Engineer: The target is Profilin-P from Physarum polycephalum: SWQTYVDEQLVGTGQLDGAIIIGLDGNSWASKNLTLKAGEGQAIAALFKTPANVFASGITINGIKYMGIKGDSRSIYGKKGATGVATVITGQCILIGYYNEKQQPGNAALVVEKLADYLIENGY

The starting design is a 63-residue minibinder: QSIFEALRKYKDAQGLAAVVSALLDDPRYSEEEIKREVRRALREARGRYSKIAVAFLKNFLKM

The two are predicted to dock like this:
């Protein structure tokens, strides 16, 4: 299930403090330790249509604005101090992972990217 | 010194974001020091940065 992916393949890795999977319409399918405020899911989905905008606007998750540090057709990453978010789009959804100051940004991003690869390979 | 020269090496937002991100992860530099160098780069860039790159740097300075 989508919740099992969040629990086991995202947060359960220890590399993310929270995670959400949203549909391409911006609605949440599953989450753990991370919530989106109204409109944020739709705004994230819209960023993937013009990803370079993240460098100007940032990416906002749970009311927190993250500085856009990567923005292409596949991935949008944000950073705020030692914390950050990695987001990756697939054919059907967007994976969102949050890492805290005790976690390594590269490992957090890799966890999200790896699940995205798996989902894409399996038709999602 | 020479690591901050990377701020003038790239004109695009993606390249500058990579440099700023790397600097923020480097324990040798404080966020205040990085912002000071970004302000200096913006003053001295002579319009070499793309429009989105300028927006990125200004947004970083506001955070």
């Amino acid at each position: 299930s989508w919740q099992t992916y969040v629990d086991e393949q995202l947060v359960g890795t220890g590399q993310l403090d929270g995670a959400i999977i949203i549909g391409l319409d911006g609605n949440s399918w599953a989450s753990k330790n991370l919530t989106l405020k109204a409109g944020e899911g739709q705004a994230i989905a819209a960023l993937f249509k013009t990803p370079a905008n993240v460098f100007a606007s940032g990416i906002t998750i749970n009311g927190i604005k993250y500085m856009g540090i990567k923005g292409d057709s596949r991935s949008i990453y944000g950073k705020k101090g030692a914390t950050g978010v990695a987001t990756v789009i697939t054919g059907q959804c967007i994976l969102i992972g949050y890492y805290n100051e005790k976690q390594q940004p590269g490992n957090a991003a890799l966890v999200v990217e790896k699940l995205a690869d798996y989902l894409i390979e399996n038709g999602y | 010194q020479s690591i901050f020269e990377a701020l003038r090496k790239y004109k695009d937002a993606q390249g500058l974001a990579a440099v700023v991100s790397a600097l923020l992860d480097d324990p040798r530099y404080s966020e205040e020091e990085i912002k000071r160098e970004v302000r200096r780069a913006l003053r001295e860039a002579r319009g070499r940065y793309s429009k989105i790159a300028v927006a990125f740097l200004k947004n970083f300075l506001k955070m």

Where does it sit?

Analyst: Its helices 2 and 4 cover a hydrophobic patch of target F55, M67 and I69, flanked by target K65 and K79. All structures and binding changes here are computed predictions, not laboratory measurements.

Engineer: Take Q14D, D25Q and M63I. Binder Q14 touches target F55 and hydrogen-bonds to target I69's backbone, binder D25 pairs with target K79, and binder M63 meets target Y66 and M67.

Analyst: This variant is predicted to bind far more weakly, with no reliable placement. Losing the salt bridge may contribute, but the mutations cannot be separated.

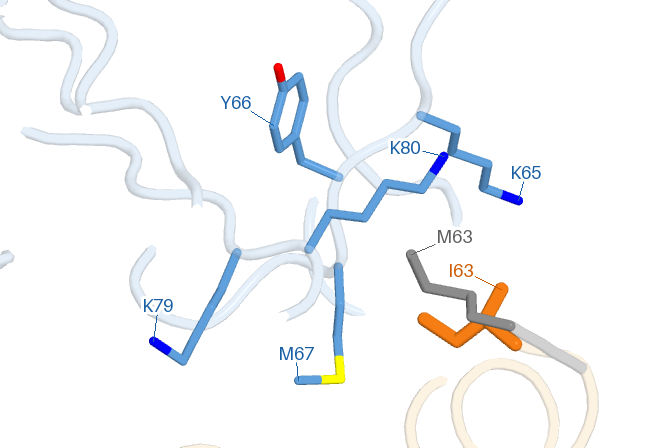
M63I beside target K65, Y66, M67, K79 and K80, with the old side chain gray, the new orange and the target blue. Throughout, dashed lines are the polar contacts of just the one model drawn; the description keeps to bonds found in a majority of the models.

Engineer: What about A17F? This helix 2 alanine rests against target F55 and I69.

Analyst: It is expected to reduce affinity sharply, and the pose becomes uncertain. A phenyl ring probably cannot fit where a methyl group sits.

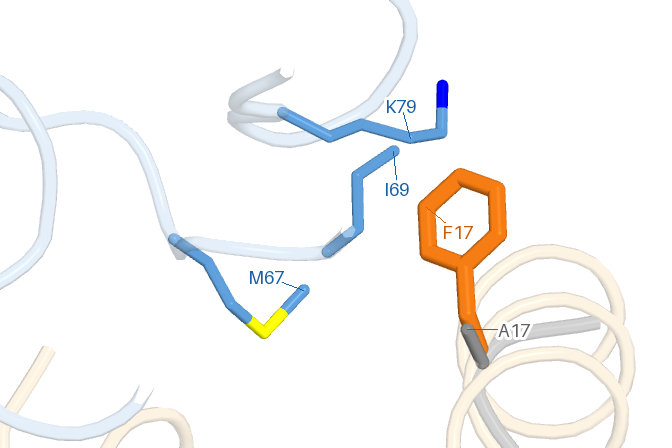
A17F with target M67, I69 and K79.

Engineer: And Q14V, replacing the glutamine bonded to target I69's backbone?

Analyst: That is predicted to be neutral. Valine loses the bond but still touches target F55, suggesting the bond is dispensable here.

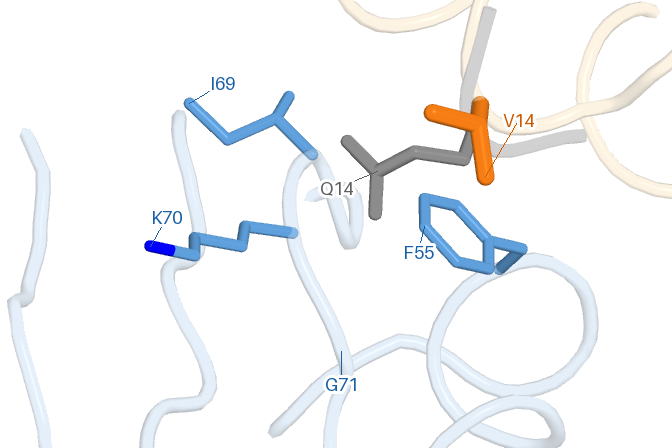
Q14V with target F55, I69, K70 and G71.

Engineer: Consider S21E, I52E and N59A. The serine contacts target I69, the isoleucine grazes target A52, F55 and A56, and the asparagine hydrogen-bonds to target K65.

Analyst: Together they are predicted to be slightly deleterious. Binder E21 reaches target K79 as binder L24 leaves it, binder E52 has no lasting contact, and binder A59 trades the bond for contact with target A56. The losses may just outweigh the gains.

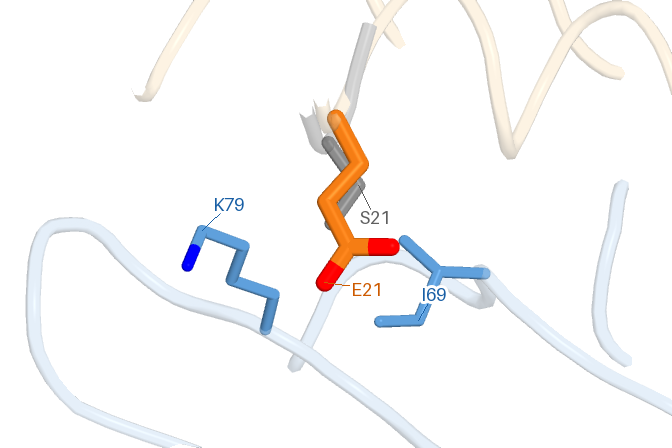
S21E with target I69 and K79.

Engineer: What if S21E comes with Q14E and M63Q, changing residues that touch target F55, Y66, M67 and I69?

Analyst: Affinity is expected to stay about level. Binder E14 keeps target F55 without the backbone bond, E21 adds target K79, and Q63 only brushes the surface. Binder V20 and L24 lose contacts, perhaps offset by I52 settling against target F55.

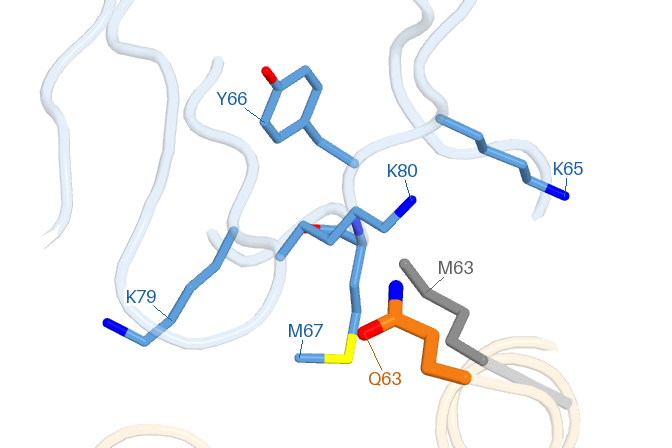
M63Q with target K65, Y66, M67, K79 and K80.

Engineer: And Q14E, S21D and M63D at those same positions?

Analyst: This too is predicted to be neutral. Binder D21 forms a salt bridge with target K79, possibly balancing repulsion between binder E14 and target D72. Binder D63 hardly reaches target M67, so the terminal methionine seems replaceable.

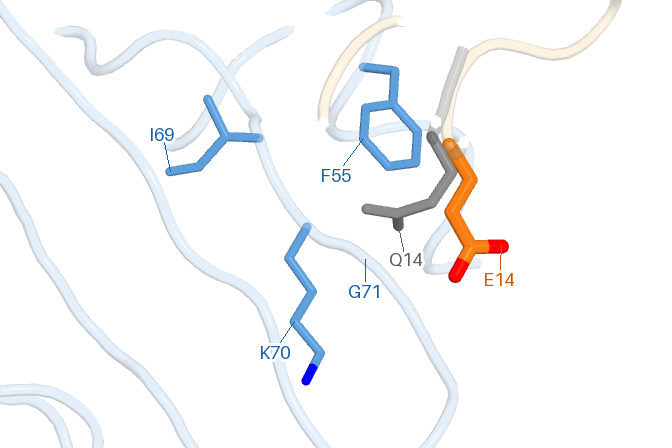
Q14E with target F55, I69, K70 and G71.

Engineer: How about R48Y in a loop, with K58E and N59S in helix 4? Only the asparagine has a steady partner, target K65.

Analyst: The variant is predicted to bind far more tightly and becomes the working design. Binder Y48 and E58 make no lasting contact, and S59 only skims target F55, A56 and K65. The contacts do not explain the gain.

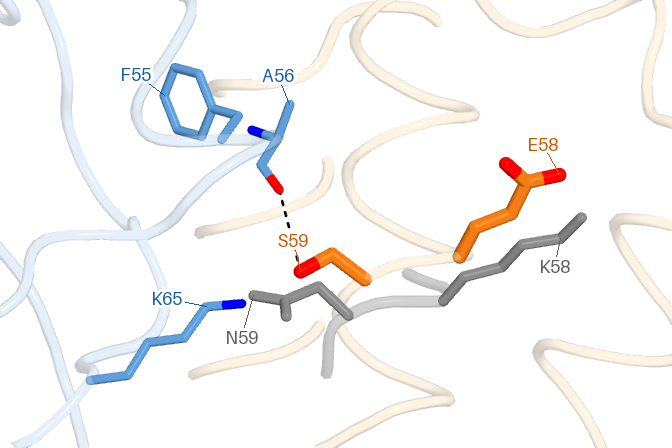
N59S and K58E with target F55, A56 and K65.

Engineer: From there, take S21E, L23A and I52E. The serine now grazes target I69 and K79, the leucine has no target partner, and the isoleucine lies against target F55.

Analyst: A much weaker binder is expected. Binder E21 gains a salt bridge to target K79, but E52 leaves target F55, binder Q14 loses backbone bonds to target I69 and G71, and binder A55 leaves target A56. The new charge pair apparently cannot compensate.

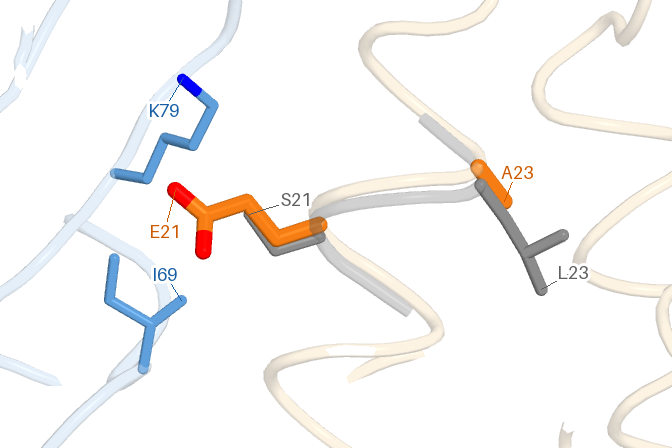
S21E and L23A with target I69 and K79.

Engineer: What does I52E do alone, at that contact with target F55?

Analyst: It is predicted to be strongly deleterious, and the same contacts disappear. This mutation could therefore account for the previous result, probably because a carboxylate suits the aromatic surface poorly.

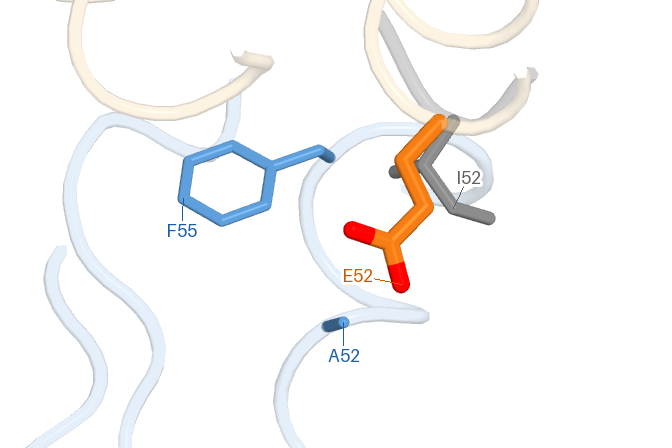
I52E with target A52 and F55.

Engineer: Next are A13Y, Q14Y and F56V. All three original residues touch target F55, and binder F56 also meets target M67.

Analyst: They are expected to reduce affinity greatly, and no dependable pose emerges. Two tyrosines may crowd helix 2 while valine leaves a gap under helix 4.

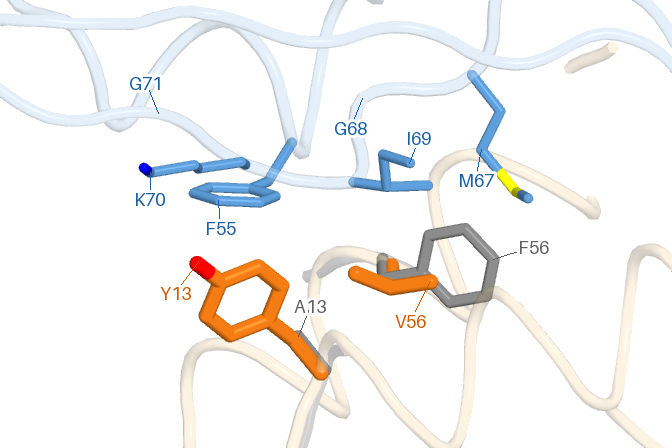
A13Y and F56V with target F55, M67 and I69.

Engineer: What of Q14E, F56Y and M63Q? The glutamine bonds to the target backbone, the phenylalanine spans target F55 and M67, and the methionine touches target M67.

Analyst: This variant is predicted to bind much more weakly. Binder Y56 and Q63 hydrogen-bond to the backbones of target G68 and K65, but position 14 loses its bonds, and binder A13, A17 and V20 each lose a contact. Satisfying the new polar groups may shift helix 2.

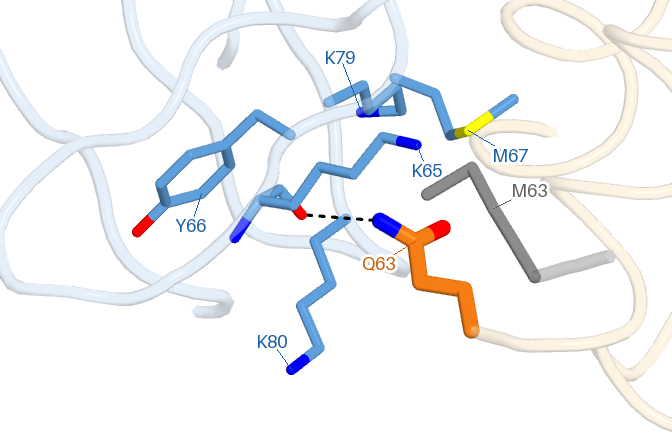
M63Q with target K65, M67 and K80.

Engineer: Suppose Q14E and S21E, beside target F55 and K79 respectively, come with A55E, whose alanine touches target A56.

Analyst: That is predicted to be highly deleterious, leaving the placement unresolved. The first two appeared in a neutral variant, so suspicion falls on a large, charged residue at binder position 55, though the background differs.

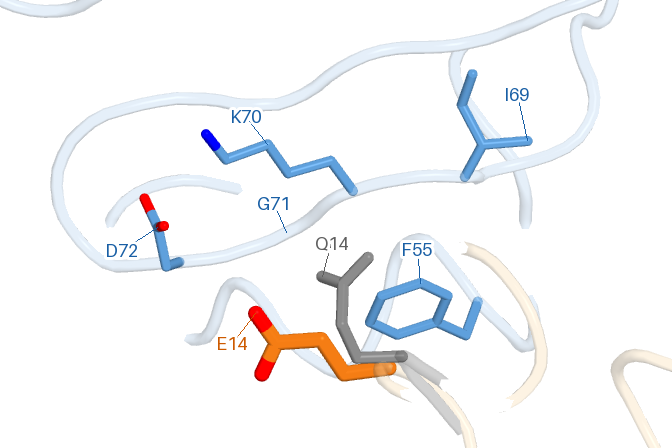
Q14E with target F55, I69 and D72.

Engineer: And A13Y, A17W and F56L, all replacing residues that touch target F55?

Analyst: The result is expected to be a far weaker binder, without a trustworthy pose. Large rings replacing both alanines plausibly hold the helix away, consistent with A17F.

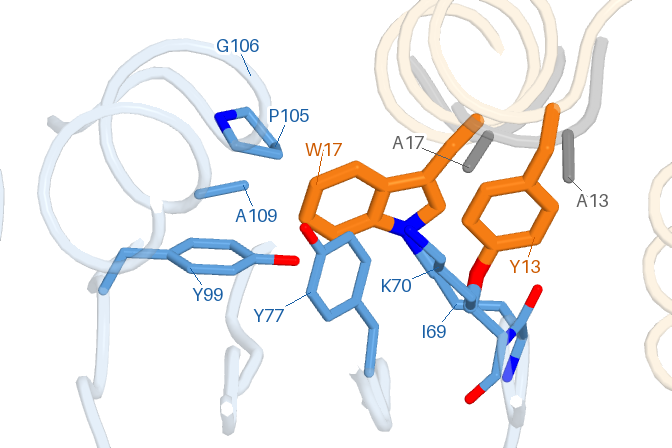
A17W and A13Y with target I69, K70, Y77 and Y99.

Engineer: How do A17W, A55D and F60W fare? The originals contact target F55 and I69, target A56, and target M67, respectively.

Analyst: Predicted affinity drops steeply, and the binder has no settled position. Crowding at binder position 17 is again plausible, though the aspartate or the second tryptophan could contribute.

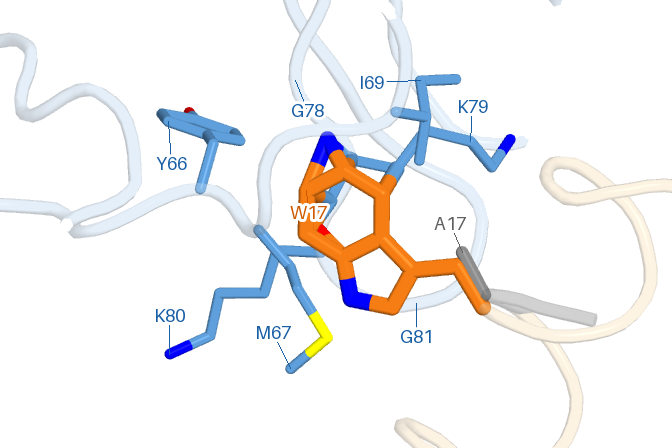
A17W with target Y66, M67, I69 and K79.

Engineer: Take L24I, F56M and F60Y. The leucine brushes target M67 and K79, and both phenylalanines press on target M67.

Analyst: The set is predicted to be neutral, so the working design stays. Binder I24 meets target K79 and G81, while binder M56 and Y60 keep their predecessors' partners and Q14 loses its backbone bonds. Methionine and tyrosine seem to supply enough hydrophobic surface.

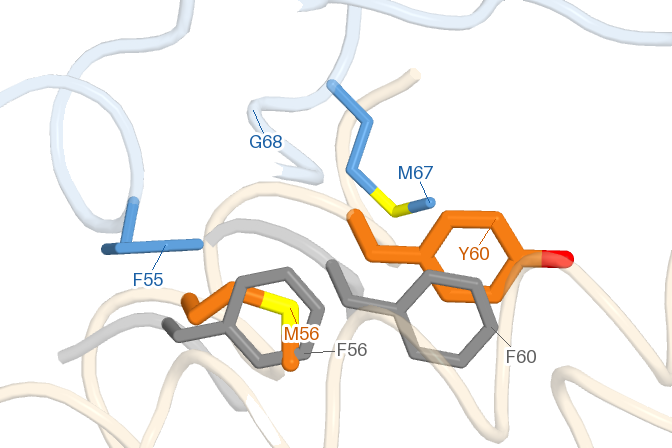
F56M and F60Y with target F55, M67 and G68.

Engineer: What about F4P in helix 1, A45N in a loop and L57F in helix 4? None of the originals steadily touches the target.

Analyst: They are expected to enhance affinity slightly, and all enter the working design. The new residues make no steady target contact either, so the interface offers no explanation.

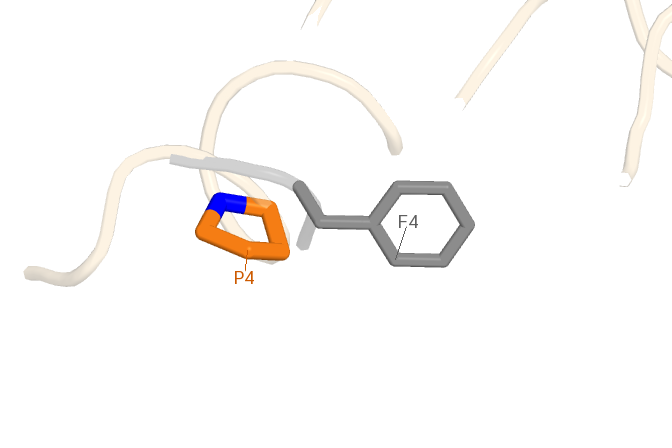
F4P, with no target residue near enough to draw.

Engineer: Now V20T, S21R and F56S. The valine touches target M67, the serine target K79, and the phenylalanine target F55 and M67.

Analyst: This variant is predicted to bind far more weakly, with no credible pose. It probably strips hydrophobic cover from target M67, and arginine may repel target K79.

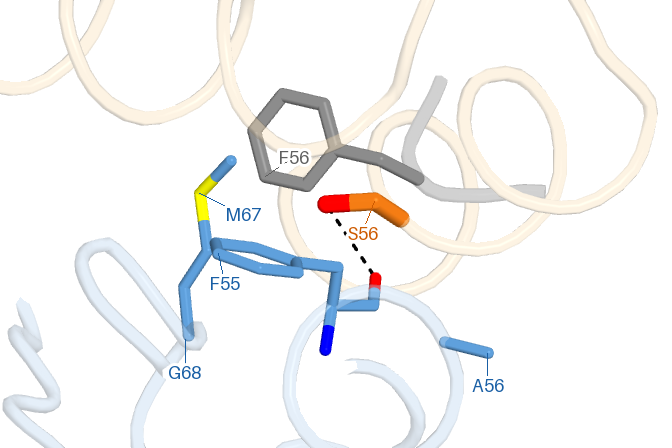
F56S with target F55, A56, M67 and G68.

Engineer: And I52L, where isoleucine rests on target F55?

Analyst: It is predicted to be slightly beneficial and is carried forward. Leucine keeps target F55 and adds target A52, although binder Q14 loses its backbone bonds and its contact with target K70. Branching farther from the backbone may fit this surface better.

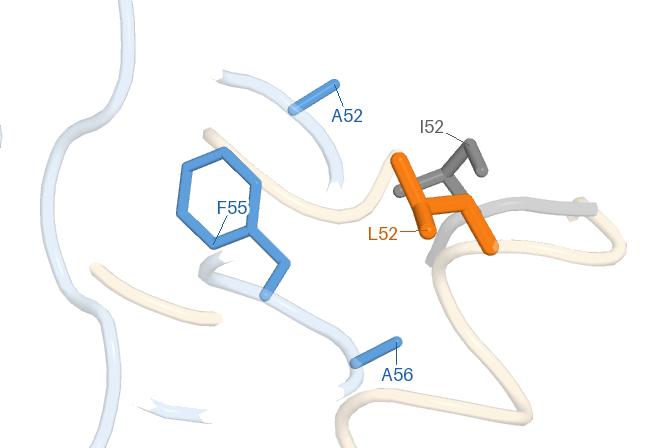
I52L with target A52, F55 and A56.

Engineer: What about Q14I, now that the glutamine touches only target F55?

Analyst: That is expected to reduce affinity. Isoleucine retains target F55 and binder S59 gains contacts with target A56 and K65, but binder L52 loses target A52. A small shift in packing may be responsible, since valine, also branched, was neutral in the starting design.

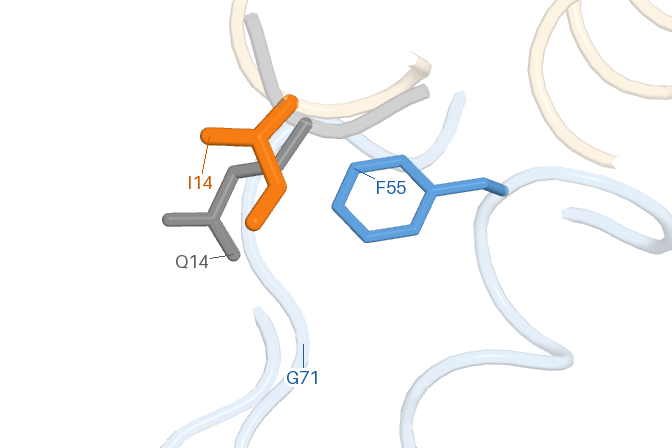
Q14I with target F55 and G71.

Engineer: Which design comes out best overall?

Analyst: The one carrying F4P, A45N, R48Y, I52L, L57F, K58E and N59S. It has a confidently modelled interface and is predicted to bind far more tightly than the start: QSIPEALRKYKDAQGLAAVVSALLDDPRYSEEEIKREVRRALRENRGYYSKLAVAFFESFLKM

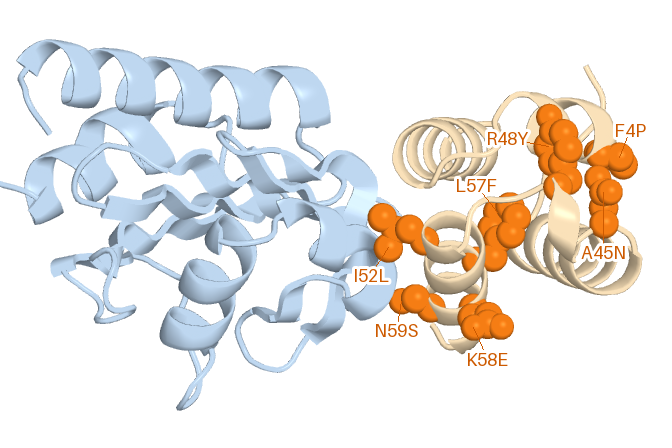
The final complex, with the target pale blue, the binder pale orange and the changed side chains as orange spheres.

Engineer: So what does this target want from a binder?

Analyst: The predictions favor close hydrophobic cover of target F55, M67 and I69. On the binder, that means alanine at 17 and probably at 13 and 55, leucine at 52, valine at 20, and large, mostly nonpolar side chains at 56 and 60. At the edge, binder D25 pairs with target K79, and glutamine suits binder position 14 even without its backbone bonds. The largest predicted gain comes from R48Y, K58E and N59S together, for reasons the contacts leave open.

The predictions argue against bulk at binder position 17 and glutamate at 52. Less certainly, because those mutations came in groups, they also disfavor acids at 55 and small or hydroxyl-bearing residues at 56. An added salt bridge or hydrogen bond appears to be no substitute for close packing.